Engineer: The target is a leucine rich repeat variant from Pseudomonadota, possibly one domain of it: MSESSVTPTAEQIRAYKARELDDRLALALAVEPDEVTRHLIVFEEQWMQVRCYFARRLDLRPGEVDAFLADDDHVIRLCVAKRQDLSPEQIARCVADRDPNVRHAIARHPGLTEAQRAGLADDEDEIVRQAAARGPREMRTRQRPDQAVLVR

The starting design is a 91-residue minibinder: MDESVALLKRYAKRFLGPDYPIDEKKFEKKAKKLLKKAKAEAPDVDLDDIADDFFEKLSFAVFDKKKIKSLDAFFEILEDNLPIILDSLQQ

Structure prediction before any mutation:
Amino acid sequence: MSESSVTPTAEQIRAYKARELDDRLALALAVEPDEVTRHLIVFEEQWMQVRCYFARRLDLRPGEVDAFLADDDHVIRLCVAKRQDLSPEQIARCVADRDPNVRHAIARHPGLTEAQRAGLADDEDEIVRQAAARGPREMRTRQRPDQAVLVR
Amino acid sequence: MDESVALLKRYAKRFLGPDYPIDEKKFEKKAKKLLKKAKAEAPDVDLDDIADDFFEKLSFAVFDKKKIKSLDAFFEILEDNLPIILDSLQQ
Repeated sequence: MSESSVTPTAEQIRAYKARELDDRLALALAVEPDEVTRHLIVFEEQWMQVRCYFARRLDLRPGEVDAFLADDDHVIRLCVAKRQDLSPEQIARCVADRDPNVRHAIARHPGLTEAQRAGLADDEDEIVRQAAARGPREMRTRQRPDQAVLVR
Repeated sequence: MDESVALLKRYAKRFLGPDYPIDEKKFEKKAKKLLKKAKAEAPDVDLDDIADDFFEKLSFAVFDKKKIKSLDAFFEILEDNLPIILDSLQQ
């Protein structure tokens, strides 16, 4: 019973890639996307915009968060770096991210170790240093905005 | 307040570019007006959390190919997204 083991068929991939952008965005924003759709968006989607909306979902699974932290585009990594439920390993990846915007996003995370905060306080980027100096952000009862309420 | 204004100015330099000539007085006036509006509408919300969420919306705007070419465009993005940010932070 592992949703991560669902592999789309070639026909399912072709059908997905035949959809227009708006249709794919609707799938990314669906209340309960099915397992094949999740896999297609996380691993097969070429349009960064679709991945970006999906990366902001509250219901991402740990393997999906890991995949997005490996995304080449820093905006995708930024979306998941703001999650309050990151594991220590995921936090460490964000702390070491090559992009200062991602490092800024993690700099006030309550899960940082003191060593990680001290390192970011010496970061080459001034915005990162200032964020680290402010100390940890209080945990919110809600995660980042733009979740499932993007329907107009 | 002054710290949040300074943070927004660093965001502006990041997104408009280091060579963009920011009118300091105009910037401070618009930023303070925006942050005072935010504080009035959500007095229990930390201005730094609002600023962090502004950074995300600015990053998203660049991704959506909205070019931030002027100070007015910068503040338009912040103003357009403020209600969404405050709604999220208060729930």

How does it sit?

Analyst: Mostly on its helix 3. There, binder D48, D49, D52 and E56 form salt bridges with a basic stretch of the target that includes R56, K82, R134 and R137. Binder F60 and F63 lie against the target's helical surface around M48, C52 and Y53, while helix 1 reaches target I127 and R134. None of these binders has been made or assayed, so all structures and outcomes are predictions.

Engineer: What does D48V do in helix 3?

Analyst: It ranks about level with the start, which remains the parent. Valine trades the salt bridge with target R134 for packing against the same arginine, so that charge pair seems dispensable here.

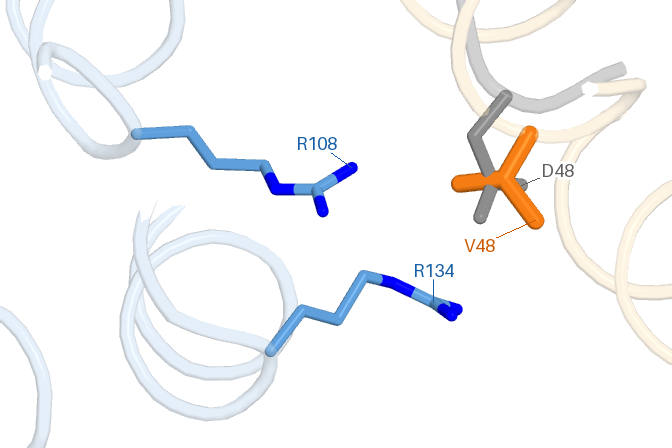
D48V beside target R108 and R134, with the old side chain gray, the new one orange and target residues blue. These views use one predicted model apiece and draw its polar contacts as dashes; the text goes by what most predictions agree on, which may be fewer bonds.

Engineer: And D52S, one turn along?

Analyst: Predicted affinity is essentially unchanged, and the parent stays. The binder shifts, and serine gives up the bridge to target R137 but hydrogen-bonds to K82. A new bridge from binder D49 to target R140 may compensate.

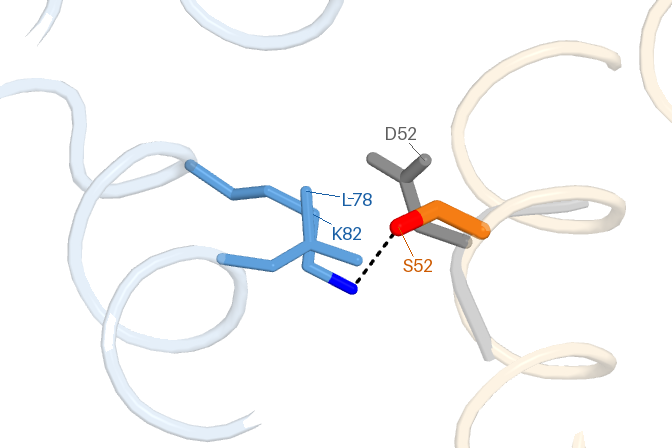
D52S near target L78 and K82, with the old binder overlaid on the new pose.

Engineer: How does S88E fare in helix 4?

Analyst: It ranks far better and becomes the parent. Serine only grazes the target's loop at R142 to P145. With the pose adjusted, glutamate bridges to target R56 and R144 and makes a backbone hydrogen bond with Q143. Its reach and negative charge probably suit these arginines.

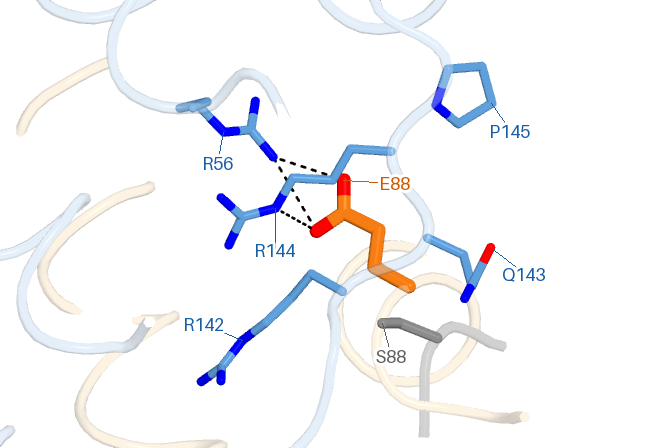
S88E with target R56, R142, Q143 and R144.

Engineer: What about L7Y+D64E+E88L?

Analyst: This mutant underperforms badly in silico, with no reliable pose to inspect. Leucine cannot keep the salt bridges of binder E88, a plausible cause, but the substitutions in helices 1 and 3 could also contribute.

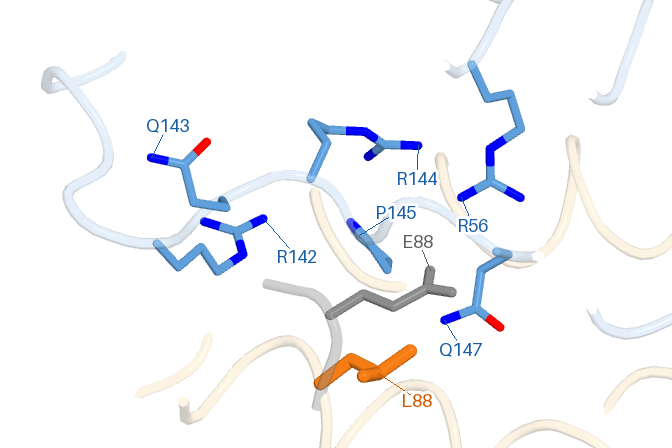
E88L with target R56, R142, Q143 and R144.

Engineer: And R10D+D46E+K66Y?

Analyst: Predicted affinity falls sharply. In helix 1, R10 pairs with target D125, whereas aspartate sits near the like charge of E126 in a shifted pose. In the binder's loops, E46 loses aspartate's bridge to target R108, and Y66 finds no lasting contact. The blame cannot be divided.

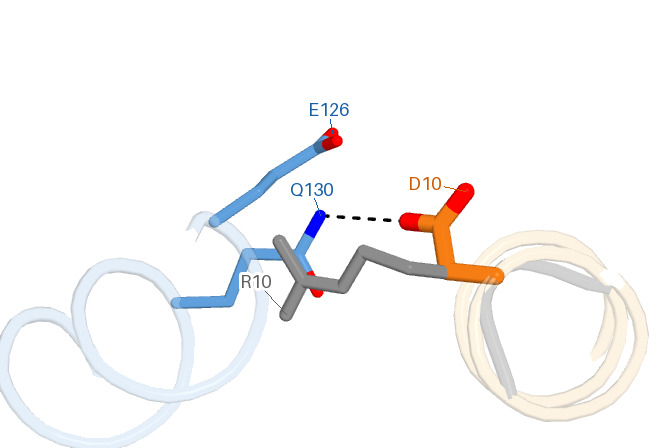
R10D near target E126 and Q130, with the old binder overlaid on the new pose.

Engineer: What does A6K do in helix 1?

Analyst: It ranks far worse. Alanine just brushes target I127, and lysine adds a salt bridge to E126. However, binder E3 loses its bridge to target R134, and backbone bonds to target R140 and Q143 disappear. Those losses may outweigh the gain.

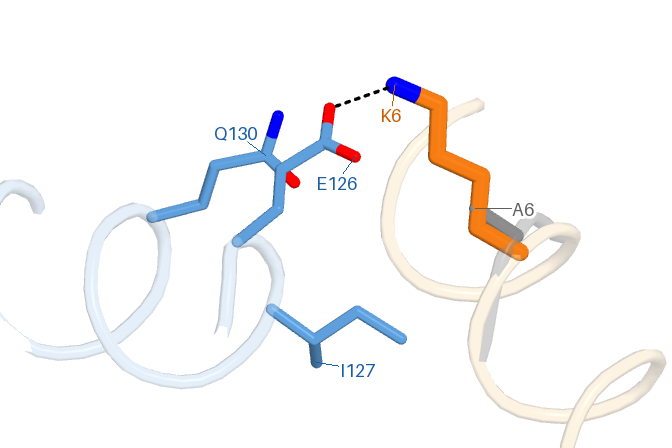
A6K with target E126, I127 and Q130.

Engineer: How about R10M+F63L?

Analyst: The mutant falls far behind the parent in silico. Methionine still packs on target I127 but cannot pair with D125. Leucine keeps target M48 and exchanges Q49 for C52 and V75. The pose also moves, and neither substitution can be singled out.

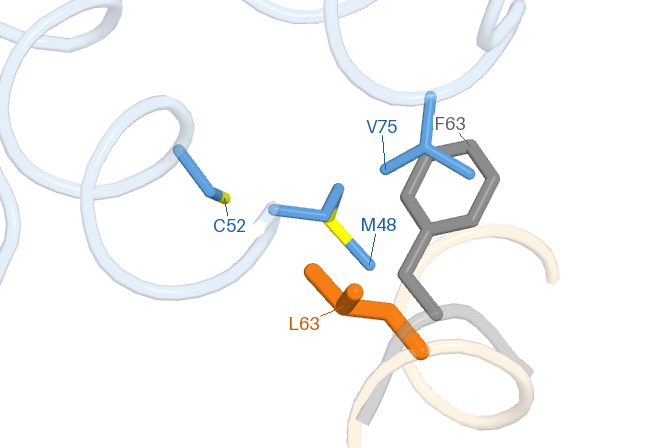
F63L with target M48, C52 and V75, with the old binder overlaid on the new pose.

Engineer: And E56N, in the middle of helix 3?

Analyst: Predicted affinity drops steeply, and no dependable pose emerges. In the parent, E56 bridges to target R56, K82 and R144. Shorter, neutral asparagine presumably cannot hold that basic cluster.

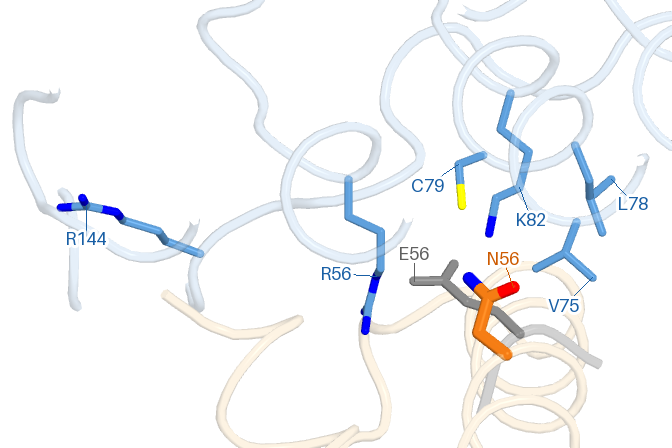
E56N with target R56, C79, K82 and R144.

Engineer: What comes of A6K+F60I+F63H?

Analyst: It outperforms the parent in silico and replaces it. K6 again pairs with target E126. Isoleucine packs on target M48 and C52, leaving phenylalanine's contacts with Y53 and R56, while histidine keeps M48 and hydrogen-bonds to Q49. Since A6K alone ranks far worse, the helix 3 changes probably matter, though their shares are unknown.

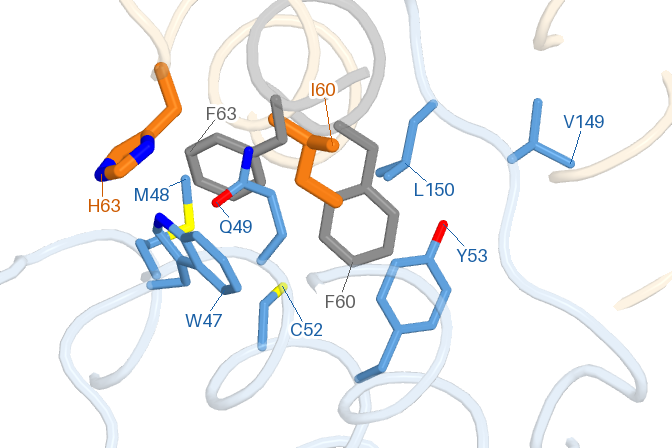
F60I and F63H with target M48, Q49, C52 and Y53.

Engineer: And D52I+I60W on that parent?

Analyst: Predicted affinity rises, making this the new parent. Isoleucine replaces aspartate's hydrogen bond to target H104 with packing across L78, K82, H104 and A105. Tryptophan's broad rings extend from target M48 and C52 to Q49, Y53 and V151. Both plausibly bury more nonpolar surface.

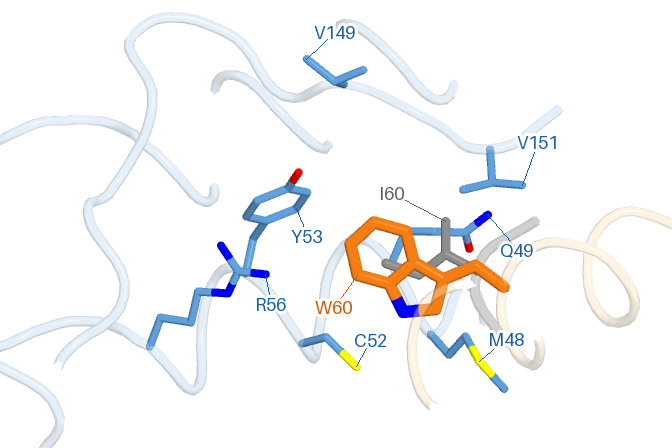
I60W with target M48, Q49, C52, Y53 and V151.

Engineer: What happens with I52D alone?

Analyst: It ranks far worse. Aspartate bridges to target R108, R134 and R137, but the isoleucine packing goes, the binder moves, and its E3 and K6 lose their bridges. With W60 present, nonpolar packing at 52 appears worth more than the new charge pairs.

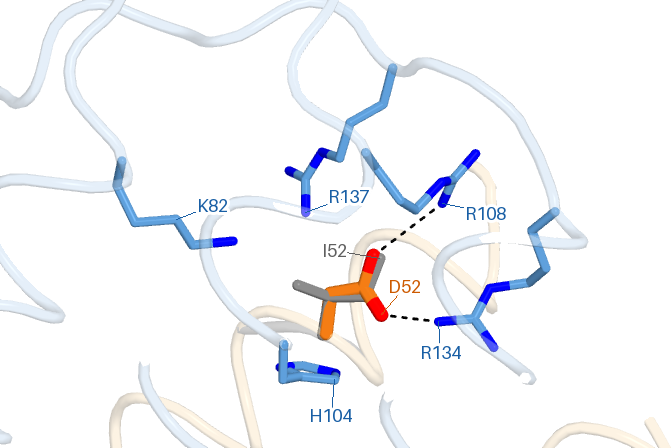
I52D with target R108, R134 and R137, with the old binder overlaid on the new pose.

Engineer: And I52D+D80E?

Analyst: Again, predicted affinity falls a long way. D52 reaches the same arginines in a displaced pose. Binder position 80, in helix 4, has no stable target contact with either acid, so I52D is the likely cause.

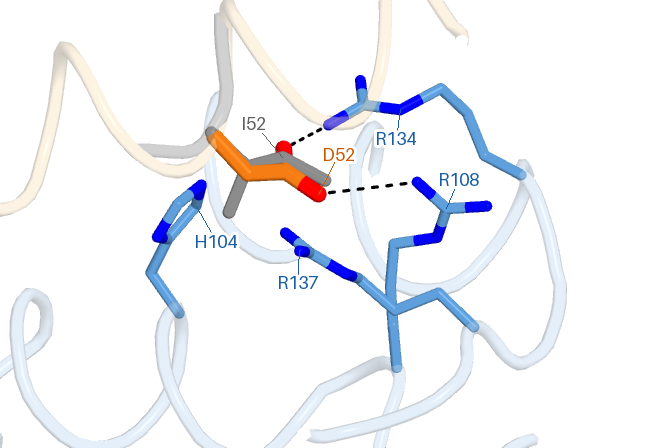
I52D with target H104, R108, R134 and R137, with the old binder overlaid on the new pose.

Engineer: How does I52D+S59A+W60I compare?

Analyst: It underperforms the parent by a wide margin in silico. D52 bonds to target H104 and R137 but lacks isoleucine's contact with L78. Alanine rests on target V75 as serine does, and I60 misses the M48 contact that tryptophan makes.

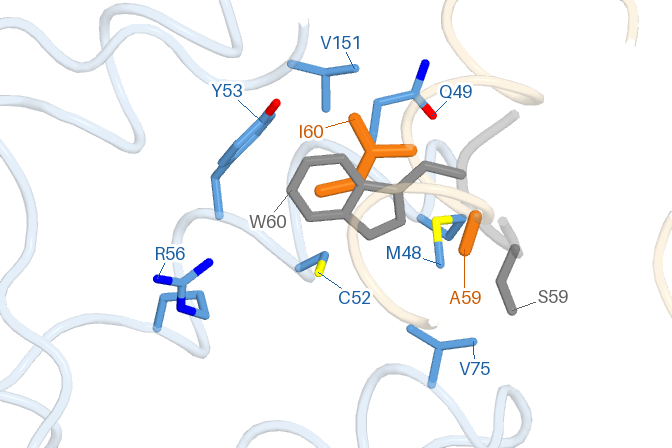
W60I and S59A with target M48, C52, Y53, V75 and V151.

Engineer: And just I52D+S59A?

Analyst: It ranks worse, though less severely. D52 again bonds to target H104 and R137, and A59 stays on V75. Only W60 separates this from the previous mutant, which favors tryptophan in this setting. The contacts leave unclear why S59A softens the effect of I52D.

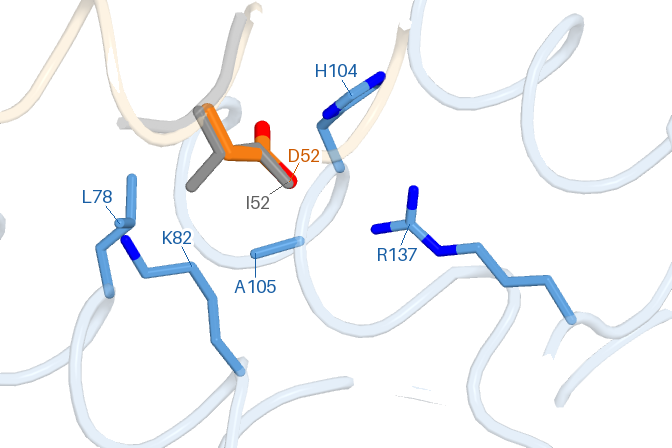
I52D with target L78, K82, H104, A105 and R137.

Engineer: What about F27L+I52D+F55H?

Analyst: Predicted affinity falls heavily. The binder adopts a different pose, with D52 back among the arginines. In helix 3, histidine leaves phenylalanine's contacts with target H74 and L78 for H104 and I127. Binder position 27, in helix 2, stays off the interface. I52D is costly by itself, so the other effects are unresolved.

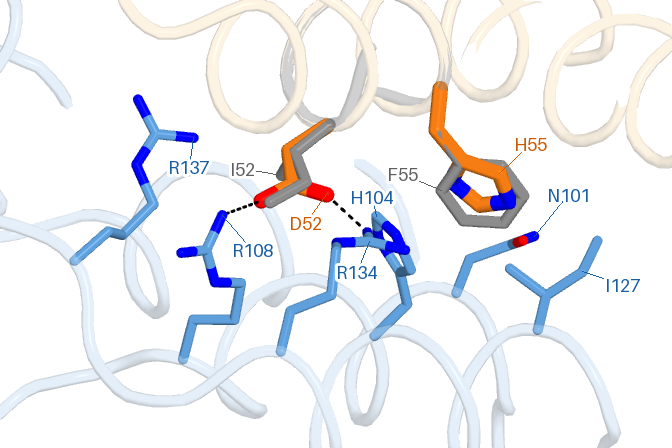
I52D and F55H with target H104, R108, I127 and R134, with the old binder overlaid on the new pose.

Engineer: What does I84E do in helix 4?

Analyst: It ranks far below the parent. Isoleucine packs on target V149, while glutamate finds no steady partner, and binder D49 loses its backbone bond to target R142. A charge seems ill suited to this nonpolar spot.

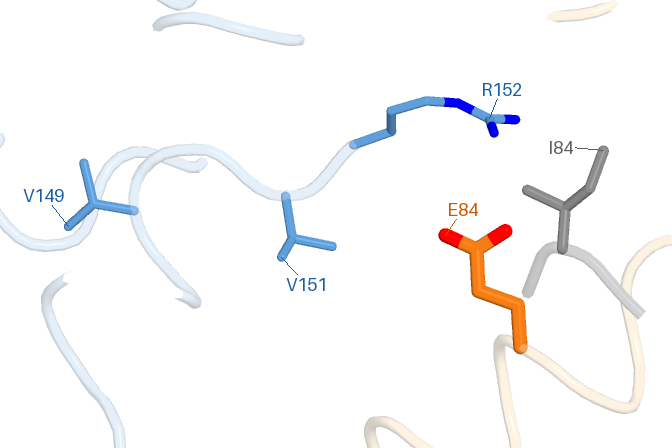
I84E with target V149, V151 and R152.

Engineer: And L7Y by itself?

Analyst: It strongly underperforms in silico. Tyrosine keeps leucine's contact with target I127, adds H104 and hydrogen-bonds to R134. Yet binder D44 and D49 lose backbone bonds to target R140 and R142, suggesting that the bulkier ring disturbs the fit elsewhere.

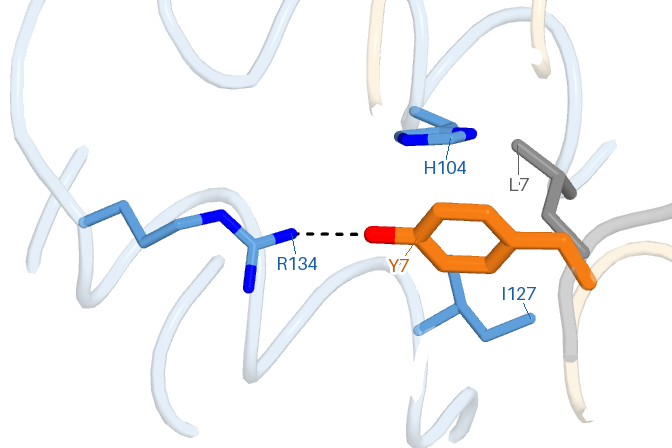
L7Y with target H104, I127 and R134.

Engineer: Which design comes out best overall?

Analyst: The parent carrying A6K+D52I+F60W+F63H+S88E, which ranks far better than the start and has a confidently predicted interface.

Its sequence is: MDESVKLLKRYAKRFLGPDYPIDEKKFEKKAKKLLKKAKAEAPDVDLDDIAIDFFEKLSWAVHDKKKIKSLDAFFEILEDNLPIILDELQQ

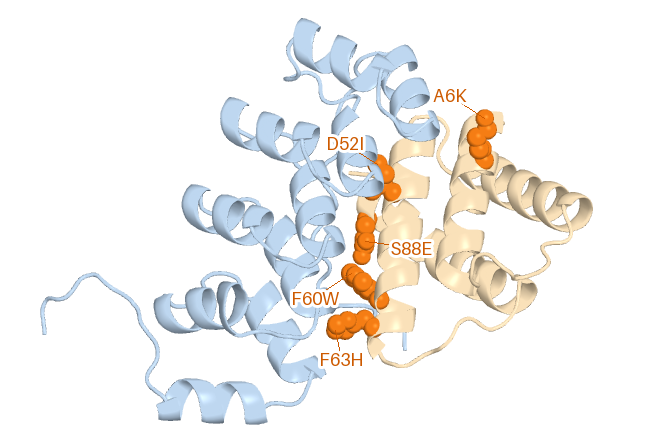
The final complex, with the target pale blue, the binder pale orange and side chains that differ from the start as orange spheres.

Engineer: So what does this target want from a binder?

Analyst: The predictions favor glutamates at binder 56 and 88, facing the basic cluster around target R56. They also favor nonpolar packing: isoleucine at 52 against target L78 and A105, isoleucine at 84 against V149, and, alongside I52, tryptophan at 60 across M48, C52 and Y53. In helix 1, leucine suits position 7, and R10 pairs with target D125, although its replacements appear only in combinations. K6 and H63 are supported only as part of a group.

The predictions argue against asparagine at 56, glutamate at 84, tyrosine at 7, and aspartate at 52 when W60 is present. Although the target is rich in arginine, an added salt bridge can come with lower predicted affinity when packing or backbone bonds are lost.